# Substitutions in a minibinder against NrdH-redoxin

The target was NrdH-redoxin.

Target sequence: MRPWLCPAVTAHEPSSPGSPGSPAPAAPVPTPDVTVYWRPGCPFCTSLFRQLERAEVEHTRVNIWEDPEAAAVVRSIARGNETVPTVVVGGPGGVGLVNPNVAEILAAAGHR

Starting binder sequence: MSDFKFYNEEYYRIAEKIRKKYKNGKIGKRKAKIMLFNAFSGMDDNFQVEIIKELLGDKKIKTYNELKKEAKEEFKEFEEEILELMED

All structures and binding outcomes here were computed predictions, never measured in an experiment.

## 1. Met43Ile, Met86Val

The predicted interaction between the target and the Met43Ile/Met86Val variant was essentially unaffected, and the starting design remained the incumbent. Binder loop position 43 only grazed target Thr83 with either side chain. In helix 5, valine rested against target Pro43 and Phe44 as methionine had, suggesting that a shorter hydrophobic group sufficed. The pose shifted, and binder Glu79 lost its hydrogen bond to target Thr46.

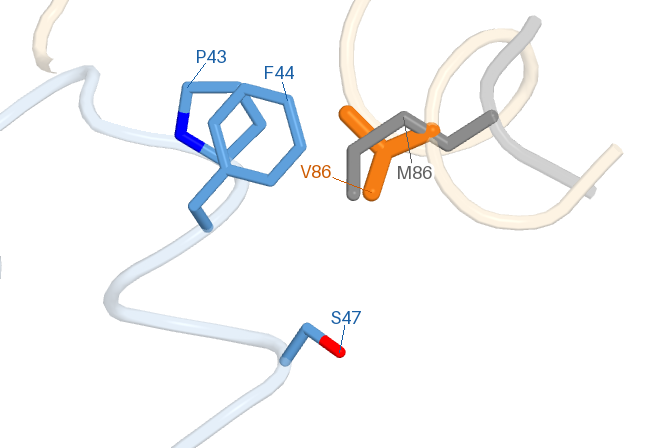
Met86Val near target Pro43, Phe44 and Ser47 (blue), with the old side chain gray, the new one orange and the old binder overlaid on the new pose. These views use one predicted model apiece and draw its polar contacts as dashes; the text counts only contacts that most of the models share.

## 2. Phe6His, Asn38Val, Ala39Trp

Logged against the incumbent, Phe6His/Asn38Val/Ala39Trp came out worse in prediction. The binder's loop residue 6 gave up its packing against target Thr83 and Val98. In helix 2, nonpolar Val38 still met target Gly41 but could not replace asparagine's hydrogen bond to target Arg39. Binder Trp39 reached target Pro43, yet the pose moved and binder Ser41 lost a hydrogen bond to the target's Val84 backbone.

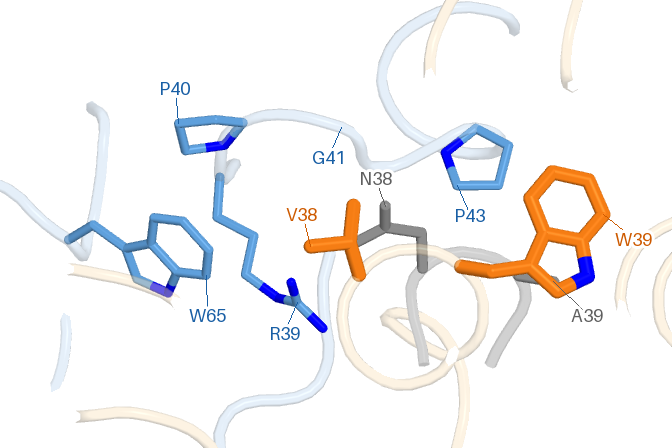
Asn38Val and Ala39Trp with target Arg39, Gly41 and Pro43.

## 3. Asp45His, Tyr64Lys

With Asp45His and Tyr64Lys in the binder, its affinity was predicted to fall sharply. In the incumbent, Asp45 of helix 3 formed a salt bridge with target Arg75, and Tyr64 of helix 4 hydrogen-bonded to target Glu82. The candidate could not be placed reliably, so its contacts were unknown; removing the acid opposite the arginine was one plausible cause.

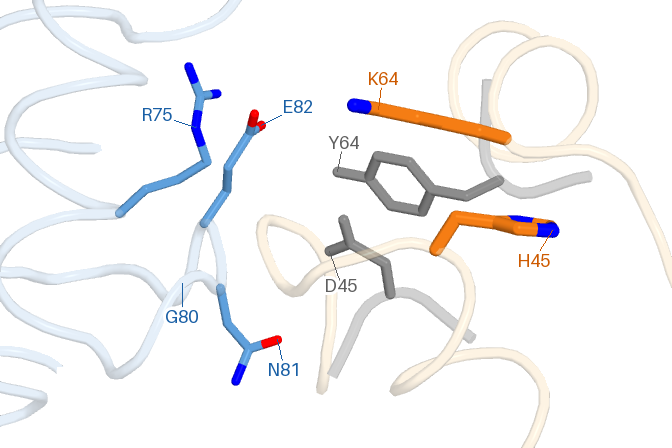
Asp45His and Tyr64Lys with target Arg75, Asn81 and Glu82.

## 4. Met1Glu, Tyr11Phe, Ser41Val

Of the incumbent and the Met1Glu/Tyr11Phe/Ser41Val variant, the better predicted binder was the incumbent. Its loop residue Ser41 lay against target Cys42 and held the target's Val84 backbone through both its own backbone and its hydroxyl. Valine lost these bonds and, in a shifted pose, leaned on target Phe44 and Asn99. In helix 1, Phe11 kept neither tyrosine's hydrogen bond to target Asn99 nor its packing against target Phe44. Binder position 1 had no lasting contact either way, leaving the missing hydroxyls as the likelier explanation.

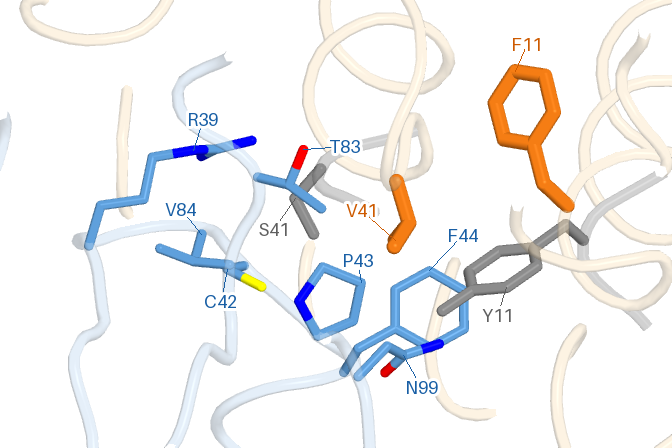
Ser41Val and Tyr11Phe with target Cys42, Phe44, Val84 and Asn99.

## 5. Ser41Phe, Lys72Tyr

Ser41Phe with Lys72Tyr: modelled binding deteriorated versus the incumbent. The new ring at binder position 41 touched target Phe44, Thr83, Val84 and Asn99, but the hydrogen bonds to Val84 disappeared. The pose changed, and binder Asp44 lost its hydrogen bond to target Asn81. In helix 4, Tyr72 lay against target Trp65 as lysine had. Broader hydrophobic contact apparently did not repay the loss of serine's backbone pairing.

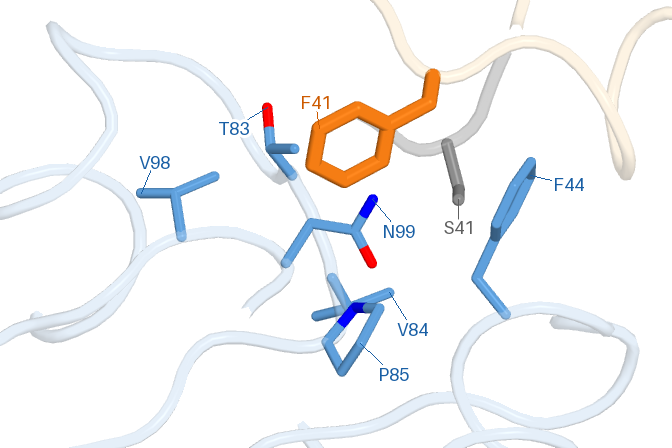
Ser41Phe with target Phe44, Thr83, Val84 and Asn99, the old binder overlaid on the new pose.

## 6. Gly42Pro, Lys59Asp

After Gly42Pro and Lys59Asp, the binder showed a gain in predicted affinity and became the incumbent. Its loop residue Gly42 had only skimmed the target, whereas proline settled against target Phe44 and Asn99. Proline also restricts the backbone, which may have steadied the neighbouring Ser41. Binder position 59, in another loop, held no persistent contact before or after. Proline was thus the likelier contributor, though neither substitution was tested alone.

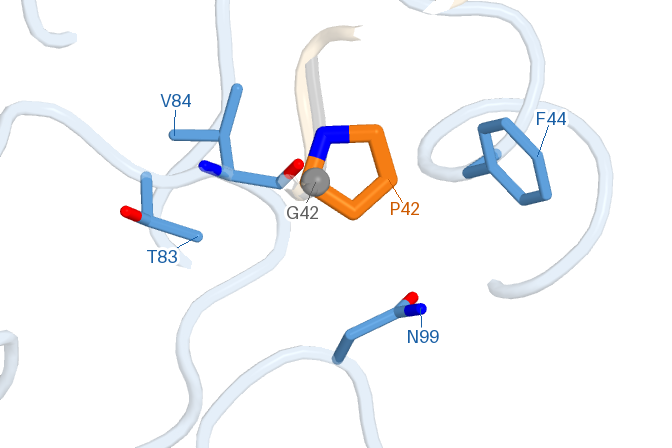
Gly42Pro with target Phe44 and Asn99, the old binder overlaid on the new pose.

## 7. Asp45Gln

The computed interaction between the target and the Asp45Gln variant suffered. Glutamine preserved the hydrogen bonds to target Asn81 and the target's Glu82 backbone, but its neutral amide could not form the salt bridge with target Arg75. Binder Tyr64 also stopped packing against that glutamate. Either the lost charge or the extra length could have been responsible.

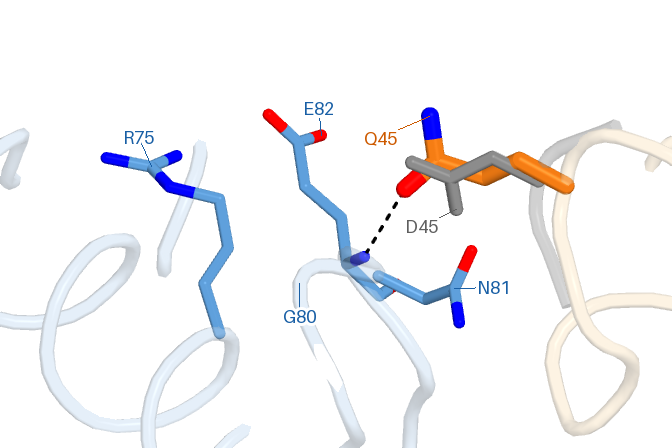
Asp45Gln with target Arg75, Asn81 and Glu82.

## 8. Asp45Asn

Entered against the incumbent, Asp45Asn was predicted to be worse. Asparagine is nearly the size of aspartate and kept its contacts with target Asn81 and Glu82. The salt bridge to target Arg75 was gone again, along with binder Tyr64's hydrogen bond to target Glu82. With size matched, the comparison pointed to negative charge as the important property.

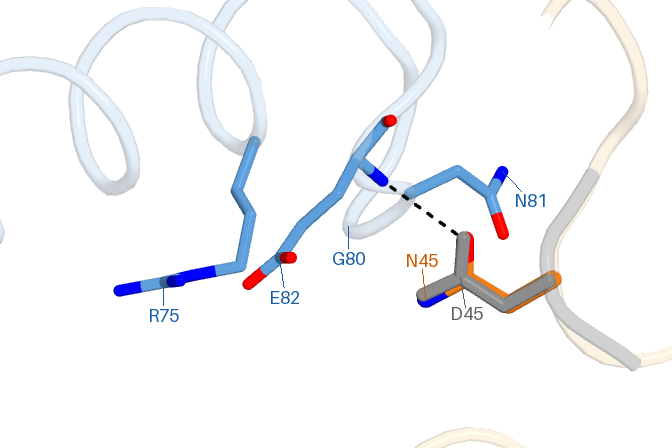
Asp45Asn with target Arg75, Asn81 and Glu82.

## 9. Phe37Ile, Asn38Glu, Pro42Asn

When the binder carried Phe37Ile, Asn38Glu and Pro42Asn, its expected affinity fell steeply. The substitutions removed the helix 2 ring lying against target Arg39 and Trp65, the amide bonded to that arginine, and the proline beside target Phe44. No trustworthy pose emerged, so the damage could not be apportioned.

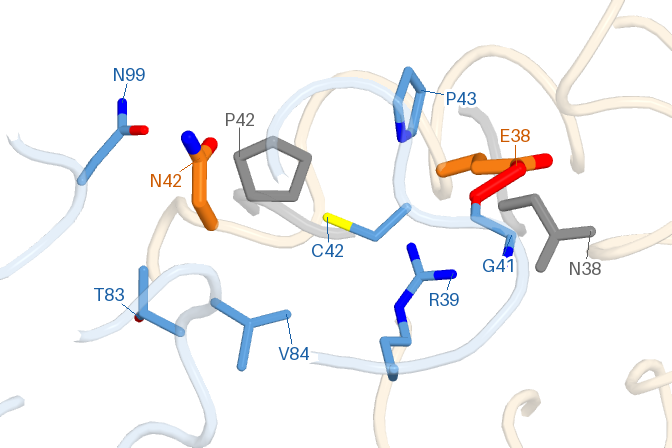
Pro42Asn and Asn38Glu with target Arg39, Gly41 and Asn99.

## 10. Glu10Lys, Phe37Val, Ala39Gly

Between the incumbent and the Glu10Lys/Phe37Val/Ala39Gly variant, the incumbent was predicted to bind better. Binder Val37 kept the backbone hydrogen bond to target Arg39 but lost the packing against that residue and target Trp65, probably for lack of reach. In helix 1, Lys10 only brushed target Phe44, where glutamate had packed. Binder position 39 remained marginal, and binder Ser41 lost its side-chain bond to target Val84.

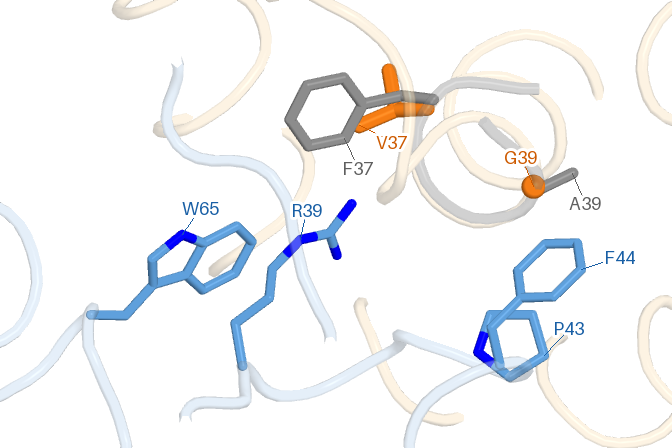
Phe37Val and Ala39Gly with target Arg39, Phe44 and Trp65.

## 11. Ile14Trp, Phe37Trp, Pro42His

Ile14Trp, Phe37Trp and Pro42His: predicted binding declined relative to the incumbent. Binder Trp37 and His42 kept their predecessors' partners, and Trp14 in helix 1 reached target Pro43. Elsewhere, binder Glu10 came off target Phe44, and the side chains of binder Ser41 and Tyr64 lost their hydrogen bonds to the target. Binder Lys68 also came near the like-charged target Arg75. The added bulk may have disturbed the surrounding fit.

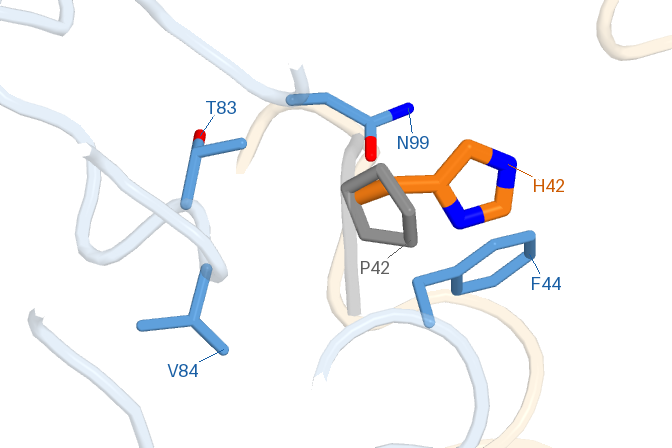
Pro42His with target Phe44 and Asn99.

## 12. Tyr7Arg, Phe75Ser, Ile82Leu

After Tyr7Arg, Phe75Ser and Ile82Leu, computed affinity rose above the incumbent's, and all three were carried forward. The contacts did not explain the gain. Binder loop position 7 had no stable contact in either form, and Leu82 in helix 5 met target Pro43 as isoleucine had. In helix 4, Ser75 stayed against target Pro40 while giving up phenylalanine's contact with target Trp65.

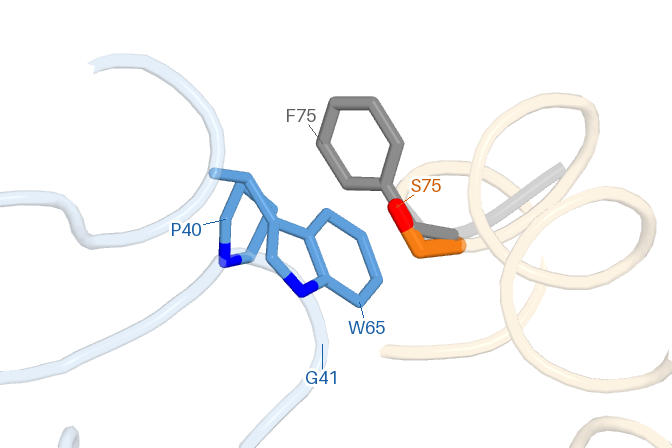
Phe75Ser with target Pro40, Gly41 and Trp65.

## 13. Ile14Leu

The modelled interaction with the target benefited from Ile14Leu, and this candidate became the incumbent. Isoleucine in helix 1 had scarcely reached target Phe44, whereas leucine packed against it. The two are the same size, but leucine branches farther from the backbone, which probably brought its methyl groups to the ring. Binder Lys68 also gained packing against target Glu82.

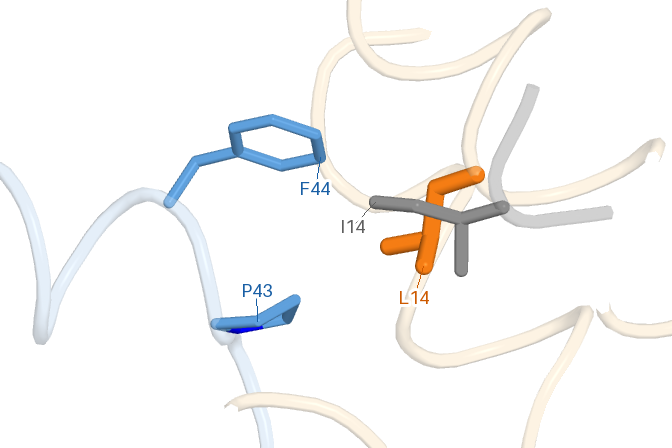
Ile14Leu with target Pro43 and Phe44.

## 14. Glu10Arg, Asp45Gln

Logged against the incumbent, Glu10Arg/Asp45Gln gave worse predicted binding. Binder Arg10 still lay against target Phe44 despite the reversed charge. Binder Gln45 again lacked the salt bridge to target Arg75, and although it packed against target Glu82, binder Tyr64 and Lys68 lost contacts there. This agreed with Asp45Gln alone and left the effect of Glu10Arg unresolved.

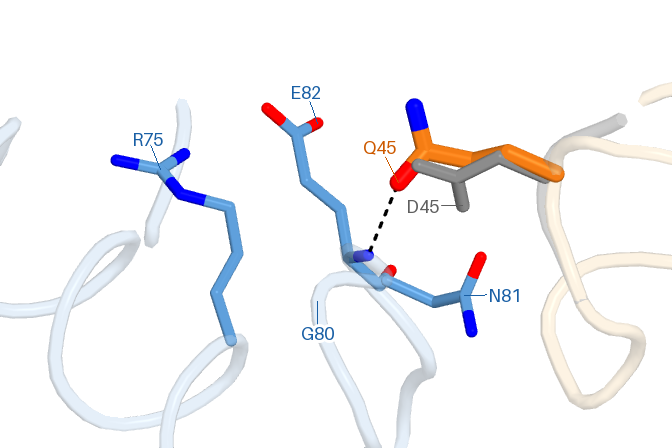
Asp45Gln with target Arg75, Asn81 and Glu82.

## 15. Phe37Leu, Asp44Ser, Lys72Leu

With Phe37Leu, Asp44Ser and Lys72Leu, the binder's affinity was expected to drop far below the incumbent's. The incumbent's loop residue Asp44 made a salt bridge with target Arg79 and a hydrogen bond with target Asn81; serine merely rested against the latter. Binder Leu37 kept only its backbone bond to target Arg39, while binder Leu72 still met target Trp65. Binder Glu10 and Leu14 also came off target Phe44. New contacts elsewhere, including a hydrogen bond from binder Tyr11 to target Asn99, evidently did not compensate.

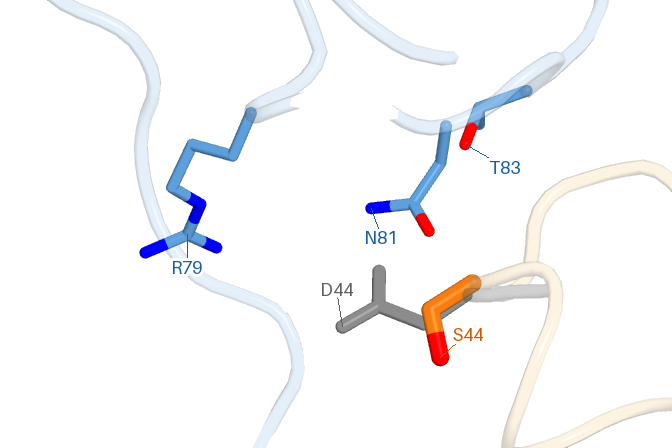
Asp44Ser with target Arg79, Asn81 and Thr83.

## 16. Asn38Leu, Ala39Lys, Lys68Tyr

Of the incumbent and the Asn38Leu/Ala39Lys/Lys68Tyr variant, the incumbent was by far the better predicted binder. The candidate lacked the amide that bonded to target Arg39 and the helix 4 charge that paired with target Glu82. It also put lysine where alanine had bordered the target's nonpolar Pro43 and Phe44. Any of these could have hurt, but the pose was too uncertain to tell.

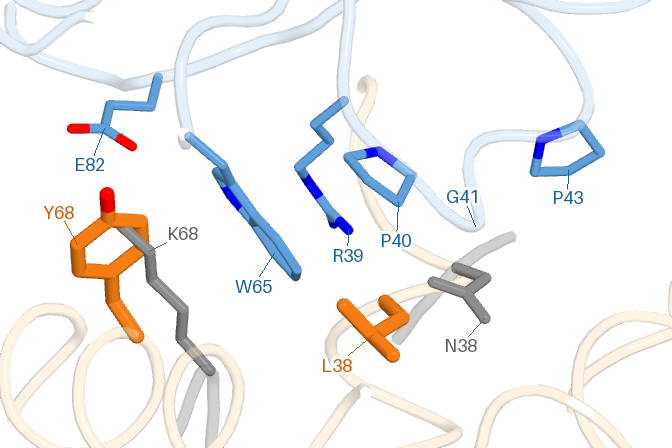
Asn38Leu and Lys68Tyr with target Arg39, Gly41, Trp65 and Glu82.

## 17. Glu16Leu, Lys23Leu, Asn24Lys

Glu16Leu, Lys23Leu and Asn24Lys: predicted binding held about steady, and the incumbent was retained. None of these helix 1 positions engaged the target consistently before or after, which probably explained their tolerance.

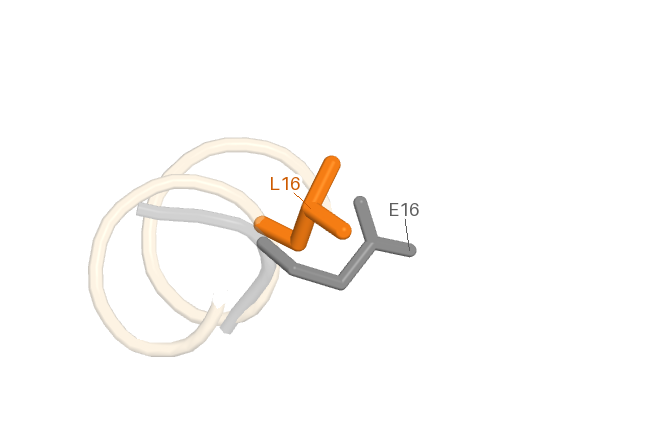
Glu16Leu, with no target residue near enough to draw.

## The final design

The best design was candidate 13, predicted to bind far better than the start. It carried Tyr7Arg, Ile14Leu, Gly42Pro, Lys59Asp, Phe75Ser and Ile82Leu, and its interface was modelled with confidence.

Final binder sequence: MSDFKFRNEEYYRLAEKIRKKYKNGKIGKRKAKIMLFNAFSPMDDNFQVEIIKELLGDDKIKTYNELKKEAKEESKEFEEELLELMED

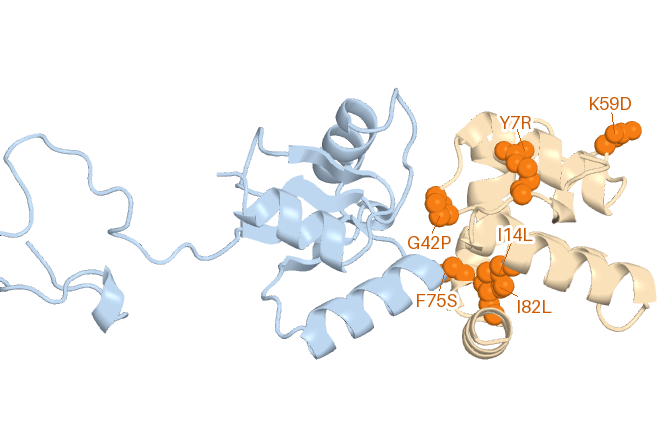
The final complex, with the target pale blue, the binder pale orange and side chains changed from the start as orange spheres.

## What this target wants from a binder

The predictions favored acids opposite target Arg75 and Arg79. The evidence was clearest for binder Asp45, where either neutral amide alone lowered predicted binding; binder Asp44 was changed only alongside other residues. Nearby, binder Tyr64 and Lys68 offered target Glu82 a hydrogen bond and a positive charge.

Around target Pro43 and Phe44, the predictions favored well-fitted nonpolar side chains of moderate size. Binder Leu14 was the only gain isolated to one substitution, and binder Tyr11, Pro42, Leu82, Leu83 and Met86 shared that patch. The favored designs also kept a small serine at binder position 41 to pair with the target's Val84 backbone, phenylalanine at 37 to span target Arg39 and Trp65, and asparagine at 38 to hydrogen-bond to that arginine.

The predictions argued against neutralizing binder Asp45. Less directly, since these changes came in combinations, they disfavored hydrophobic residues at binder positions 38 and 41, aliphatic ones at 37, and several enlarged rings at once. They tolerated Met43Ile with Met86Val, as well as substitutions at binder positions 16, 23 and 24, outside the interface.